Q: The target is a PilZ domain-containing protein from Pseudidiomarina, with this sequence: MATKRLNIDTEEQLRRAYMPFIKQGALFVATDDPYKLGDELTLVVRLPEDTEDTLVKGTVVWLSPATASTSDLRGIGVQFRDDKSHLRNRIETKLGNFGESASPTATM

The starting design is a 90-residue minibinder: EKPAKSLTVGNITISVFLFRDKDDGDLILKIRIKDDDGNEYENKFEIDPKYDEGYIAILIPVKEDGKPRVRKIEIKADPDDDDKNKVEIV

Modelled complex:
């Protein structure tokens, strides 16, 4: 099973990467590496202001079109599977600490 | 099956399908992008129950007439009738 590191330095970067509407939650991972829908991988995630990594298994459920114009729009959406470290809840806590936000938006 | 909304712009056609699985009631979103060269990109996933009656907006990077653009898919599902789902491509 492949491993992918995702370092998220700011709350705004986290808000843009988090895909709350995908069942069980998901993260967008900017990458030019080749993936296919259904690929399984382990994410090693460092959240803003955290000093430790969090691991979560995931499944690729989203592939950006090859025509995406900027590097932060090219990548994959990785649905959380077996979230033993409760990464989804920790993300929502960090994003909710600033108050209520508009409807969620995902990048393809 | 028939998309809830389709838009042809420049070199691409975007088709959005939004429907509930008859067996488990999960809301499913499928997005297909087809270009002039016959390339086809299709993504399909289940919507989390926490959001399946809410407003969802998805940004899609595309290239229209050689220019980079971002289109937005806006959806709001009807709890009981797939034919009443609201889908727009902006």

A: All structures and binding effects here are computed predictions that experiments would still have to confirm.

Q: With the starting design as the baseline, what do the binder mutations K44L, I56A, L59H and P61I do?

A: The mutant is predicted to bind worse. Alanine at 56 gives up the packing on target F21. At 59, histidine rests on target E100 and P104 but loses the backbone hydrogen bonds to target A106 and M108. I61 makes a new backbone bond to target T107, which apparently does not compensate. L44, like the lysine, only grazes target V61.

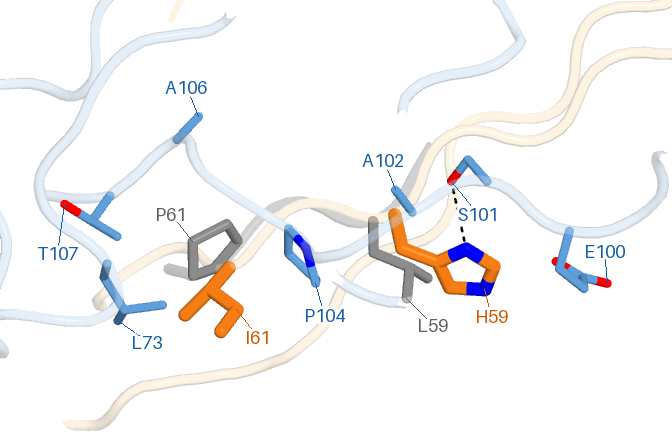
P61I and L59H near target L73, P104 and T107, with the old binder laid onto the new pose, old side chains gray, new ones orange and target residues blue. Only one of the repeated predictions is pictured each time, with dashes for its possible hydrogen bonds; only those that persist from model to model count as bonds in the text.

Q: How about Y41I, Y55I, I56V and P61G?

A: Predicted affinity is about the same, so the baseline stays. I41, on strand 4, keeps the contact with target P65 and adds target L63, while V56 still covers target F21. Meanwhile, I55 loses a backbone bond to target S103, and G61 no longer packs on target A68 and L73. Gains and losses may cancel.

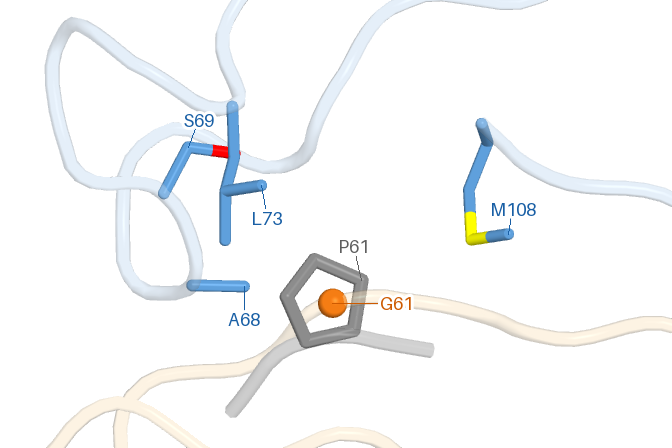
P61G beside target A68, S69 and L73.

Q: What happens with E46Y, K50Y, A57S and L59I?

A: The calculation strongly disfavors this mutant. Y46 preserves the contacts with target K23, but neutral Y50 cannot replace the lysine's salt bridge to target E92. On strand 5, S57 and I59 lose the backbone bonds to target A106 and M108. Binder D48, though unchanged, also lets go of target K23 and Q24, so the damage seems widespread.

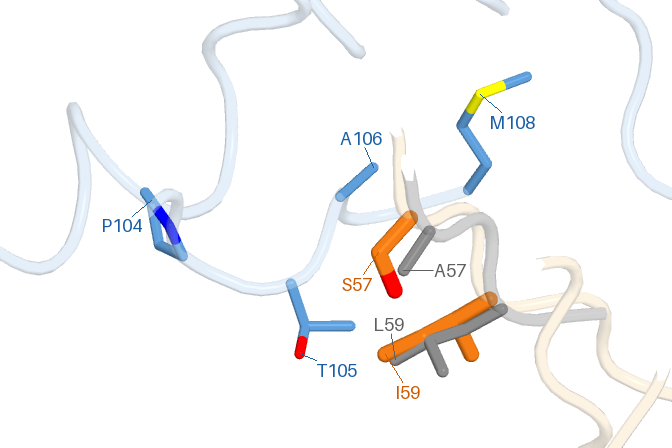
L59I and A57S near target T105, A106 and M108.

Q: And N43A, I47Y, I60M and P68L?

A: Predicted affinity is lower. A43 still touches target W62, but a methyl group cannot make asparagine's hydrogen bond to the backbone of target L63. M60 and L68 lose contact with target M108 and S69, respectively. Y47 now packs on target F21, but binder I58 slips off that ring.

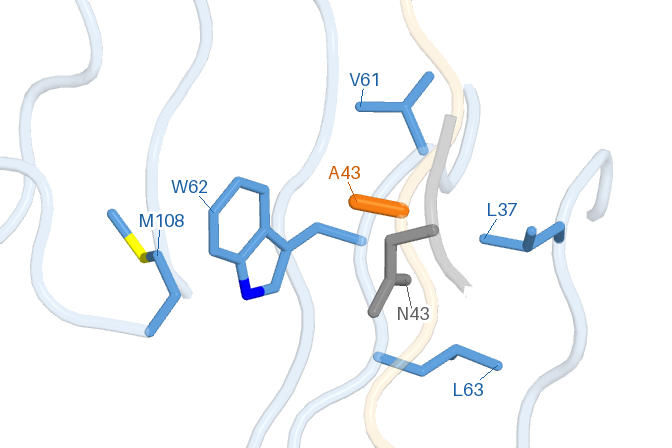
N43A beside target W62 and L63.

Q: What comes of F45L, Y51K, Y55R and P61A?

A: This mutant is disfavored by the calculation. Leucine at 45, on strand 4, stays against target I22 and W62 but no longer reaches target F21. K51 also leaves F21, and its new salt bridge to target E92 puts it near the like charge of target R88. Uncovering F21 is a plausible cost. R55 makes no lasting contact, and A61 packs much as proline does.

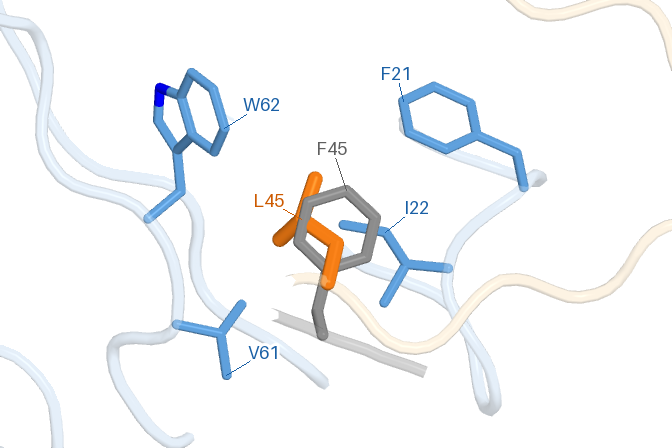
F45L among target F21, I22, V61 and W62.

Q: Where do I33V, D48L, I56T and L59K lead?

A: The mutant is predicted to bind far worse. In its loop, binder D48 forms a salt bridge with target R88, bonds to the backbone of target Q24 and packs on target F21 and K23. Leucine retains only the backbone bond to F21, and neighboring binder K50 loses its bridge to target E92. The shorter V33 leaves target P65, and K59 drops the bonds to target A106 and M108, though T56 stays on F21.

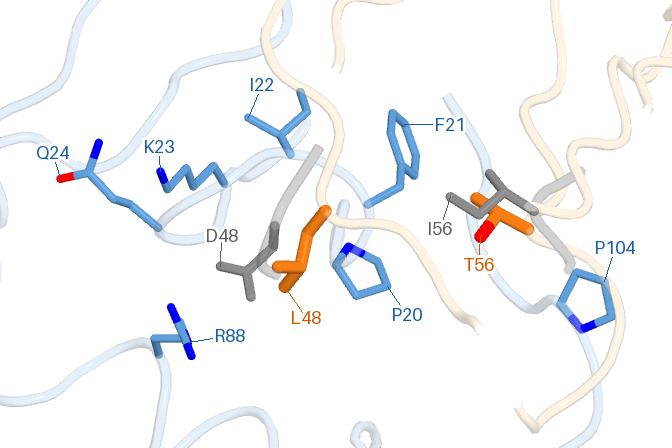
D48L and I56T near target F21, K23, Q24 and R88.

Q: What about D48Y, A57I, P61W and P68Y?

A: Predicted affinity is much lower. Y48 keeps the bonds to target F21 and Q24 and even hydrogen-bonds to target R88, but it has no negative charge to pair with that arginine, which may matter. I57 loses the backbone bond to target A106. The bulky W61 and Y68 both settle on target L73, abandoning target A68 and S69.

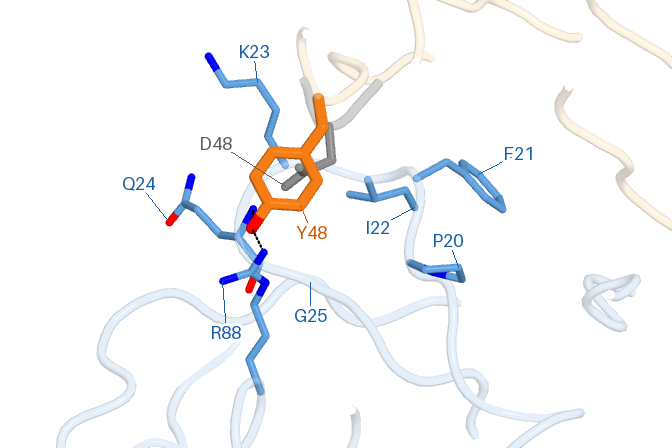
D48Y near target K23, Q24 and R88.

Q: How do Y41I, I56V, A57P and K72T fare?

A: The calculation favors this mutant, and it becomes the baseline. Hydrophobic I41 packs on both target L63 and P65, and V56 holds target F21. Binder D24 gains a salt bridge to target K23, and binder N39 meets target A66. Proline has no backbone NH, and P57 loses the bond to target A106, so that bond seems dispensable. Y41I and I56V also appear in the earlier neutral mutant, and T72 has no lasting target contact, so no single mutation can take the credit.

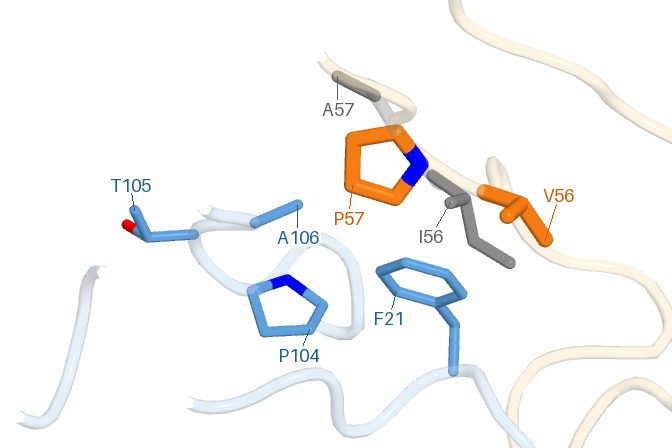
A57P and I56V near target F21, P104 and A106.

Q: On that baseline, what do N43I, K44V, I47Q and Y51L do?

A: They are strongly disfavored, and the mutant has no reliable predicted placement on the target. In the baseline, N43 bonds to the backbone of target L63, which an isoleucine side chain cannot do, and Y51 covers target P20 and F21. Those changes are likelier causes than the ones at 44 and 47, which only brush the target, but that is inference.

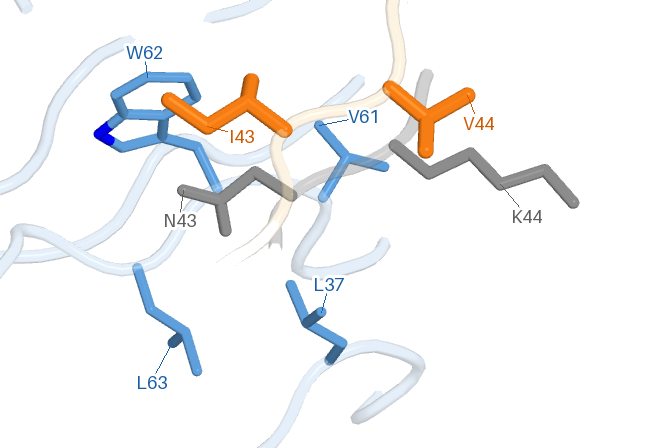
N43I and K44V near target V61, W62 and L63, with the mutant laid onto the earlier design's pose.

Q: What is the result of I31G, D35T, F45S and Y55F?

A: Predicted affinity is far lower, and the binder shifts position. F45 packs across target F21, I22, V61 and W62, whereas serine offers just a hydrogen bond to the V61 backbone. G31 also gives up the packing on W62. Stripping these hydrophobic side chains probably leaves the patch poorly covered. Positions 35 and 55 have little contact before or after.

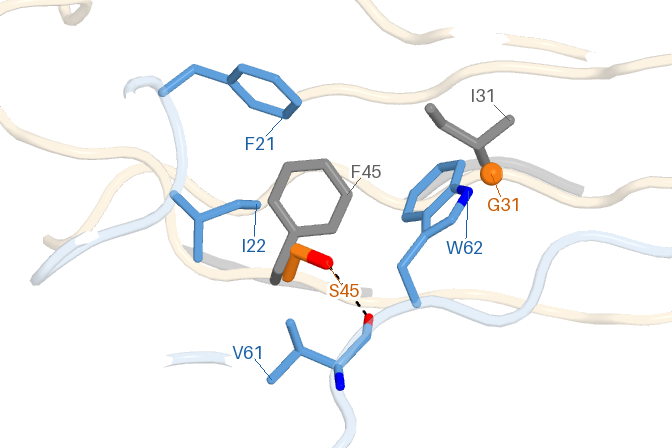
F45S and I31G facing target F21, I22, V61 and W62.

Q: And E42N, F45A, D48I and Y55S?

A: This mutant is predicted to bind much worse, with a displaced pose. A45 makes no lasting contact, and I48 merely skims target F21, without the bridge to target R88. Binder I31 and I33 also come away from target W62 and P65. Positions 42 and 55 are marginal, so changing both the hydrophobic and the charged anchor is the likely problem.

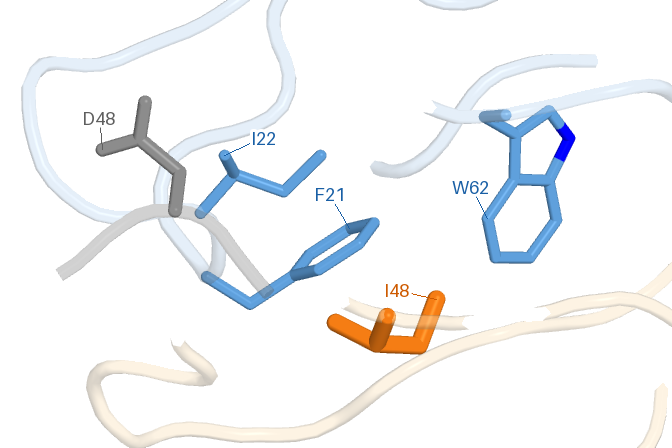
D48I near target F21, I22 and W62, with the old binder laid onto the new pose.

Q: What do Y55T, V62S, K76S and V87A bring?

A: Lower predicted affinity. None of these positions has a firm target contact, so direct interactions do not explain it. Elsewhere, binder E46 gains a hydrogen bond to target Q79, while binder D24, I33 and N39 lose target K23, P65 and A66, respectively. Trimming the valines might disturb the binder's own packing.

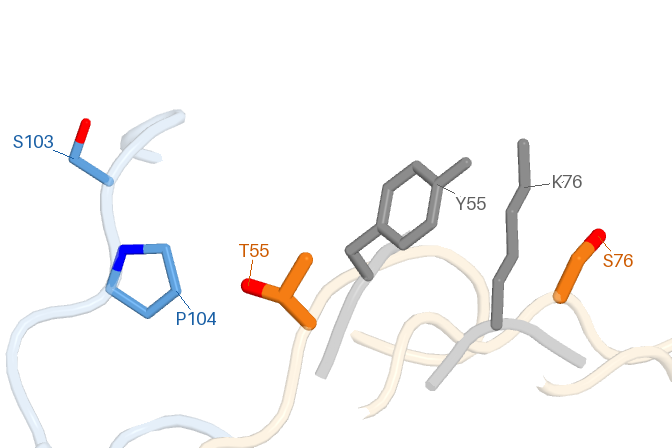
Y55T and K76S, shown with target S103 and P104.

Q: How does the mutant with S15D, E46P, Y55I and I58L compare?

A: It is predicted to bind better and becomes the baseline. P46 keeps the packing and backbone bond with target K23, presumably through its carbonyl, and L58 covers target F21 and W62 as isoleucine does. D15 and I55 make no lasting contact, and the bridge from binder D24 to K23 disappears. The contacts do not explain the gain, although proline may stiffen strand 4 in a suitable shape.

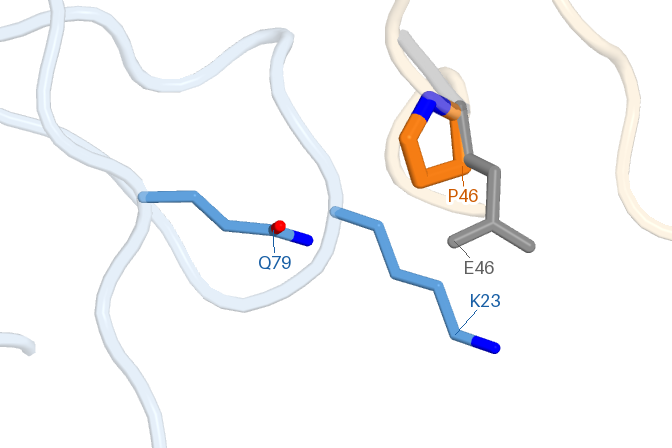
E46P beside target K23 and Q79.

Q: What follows from E42D, K44E, V56F and E74Q?

A: The calculation disfavors them. D42 and E44 remain at the fringe of target L37 and V61, and Q74 has no lasting contact. F56 packs on target F21 as valine does, but binder I60 loses target W62. The larger ring may nudge strand 5, though the contacts leave the cause uncertain.

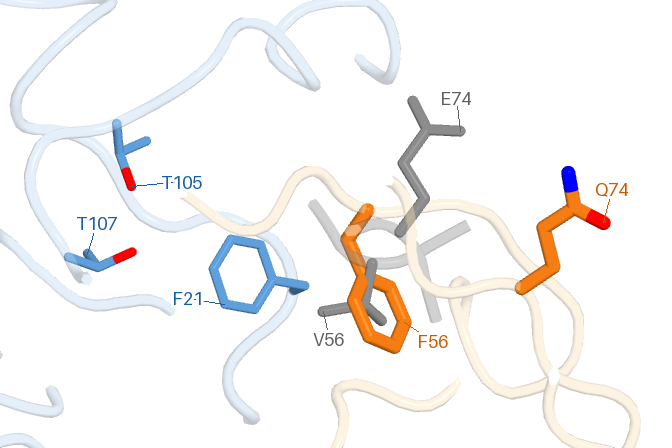
V56F and E74Q, shown with target F21, T105 and T107.

Q: What about I12Y, D26Y, K50R and I55V?

A: Predicted affinity is much lower, and no dependable pose emerges. Tyrosine at 26 removes the charge that pairs with target K23. R50 stays positive, but it is bulkier at a spot where lysine bridges to target E92 close to the positive target R88. Either could contribute, while positions 12 and 55 have little or no baseline contact.

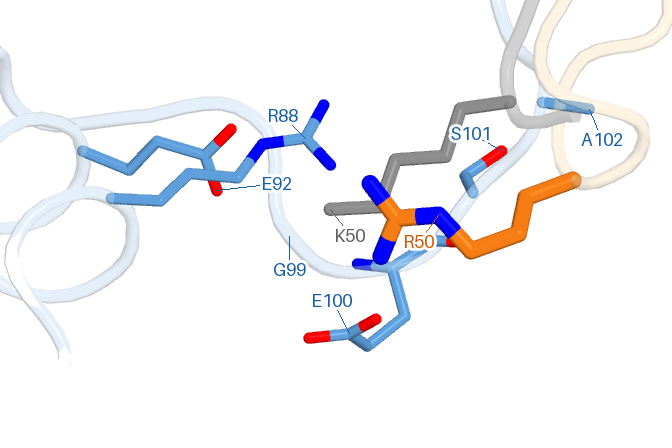
K50R near target R88 and E92, with the mutant laid onto the earlier design's pose.

Q: How do N11H, P57I, P61Y and V70I turn out?

A: The mutant is strongly disfavored, and its pose moves. In the baseline, P61 nestles against target P65, T67, A68 and L73, with a backbone bond to T67. Tyrosine loses all of that, perhaps because it is too large. I70 leaves L73, and H11 makes no lasting contact. I57 stays on target F21, but binder V56 and L58 come off it.

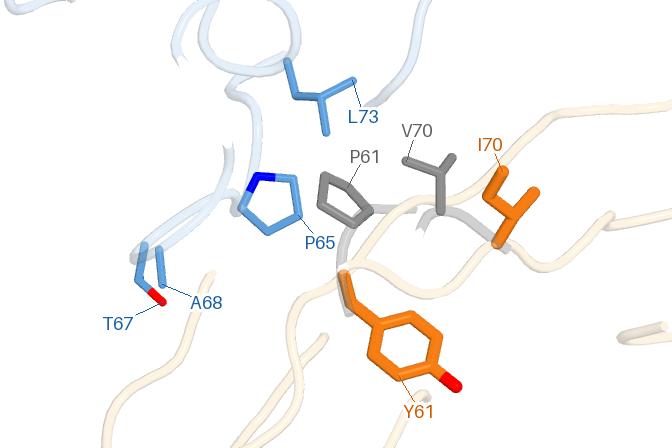
P61Y and V70I near target P65, T67, A68 and L73.

Q: And D26W, I33Y, N43R and P61L?

A: The mutant is predicted to bind far worse, with no trustworthy pose to inspect. Every mutation enlarges a contacting side chain. W26 cannot form the salt bridge to target K23, R43 replaces the asparagine that bonds to target L63, and Y33 and L61 may crowd the target loop around P65. Their shares cannot be separated.

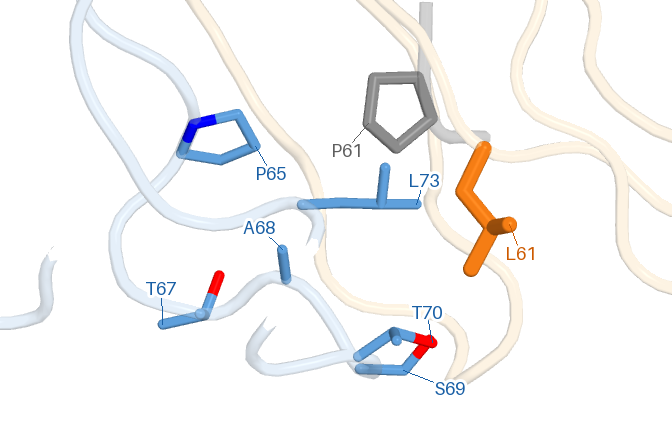
P61L near target P65, T67, A68 and L73.

Q: Which design is best overall?

A: The one combining Y41I, I56V, A57P and K72T with S15D, E46P, Y55I and I58L. It is predicted to bind far better than the start, with a confidently modelled interface: EKPAKSLTVGNITIDVFLFRDKDDGDLILKIRIKDDDGNEIENKFPIDPKYDEGIVPLLIPVKEDGKPRVRTIEIKADPDDDDKNKVEIV

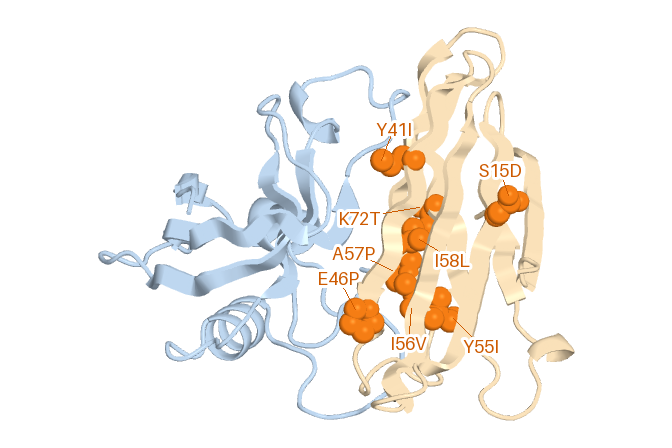
The whole final complex, with the target pale blue, the binder pale orange and side chains that differ from the start as orange spheres.

Q: What does this target want from a binder?

A: The predictions favor hydrophobic cover for target F21, I22, V61 and W62. Binder F45 spans that patch, supported by I31, Y51, V56, P57, L58 and I60. Along the target stretch from L63 to L73, they favor modest side chains: I33, I41, P61 and V70, with N43 hydrogen-bonding to the L63 backbone.

Around the patch, they favor complementary charges, with binder D26 against target K23, D48 against target R88 and K50 against target E92. Binder positions 46 and 48 also make backbone bonds to target K23 and F21.

The changes to avoid are shrinking F45, removing those charges, replacing N43 or Y51, and putting bulk at 61. Because the mutations always come in groups, these preferences are inferred from recurring patterns, and none is established for a single residue.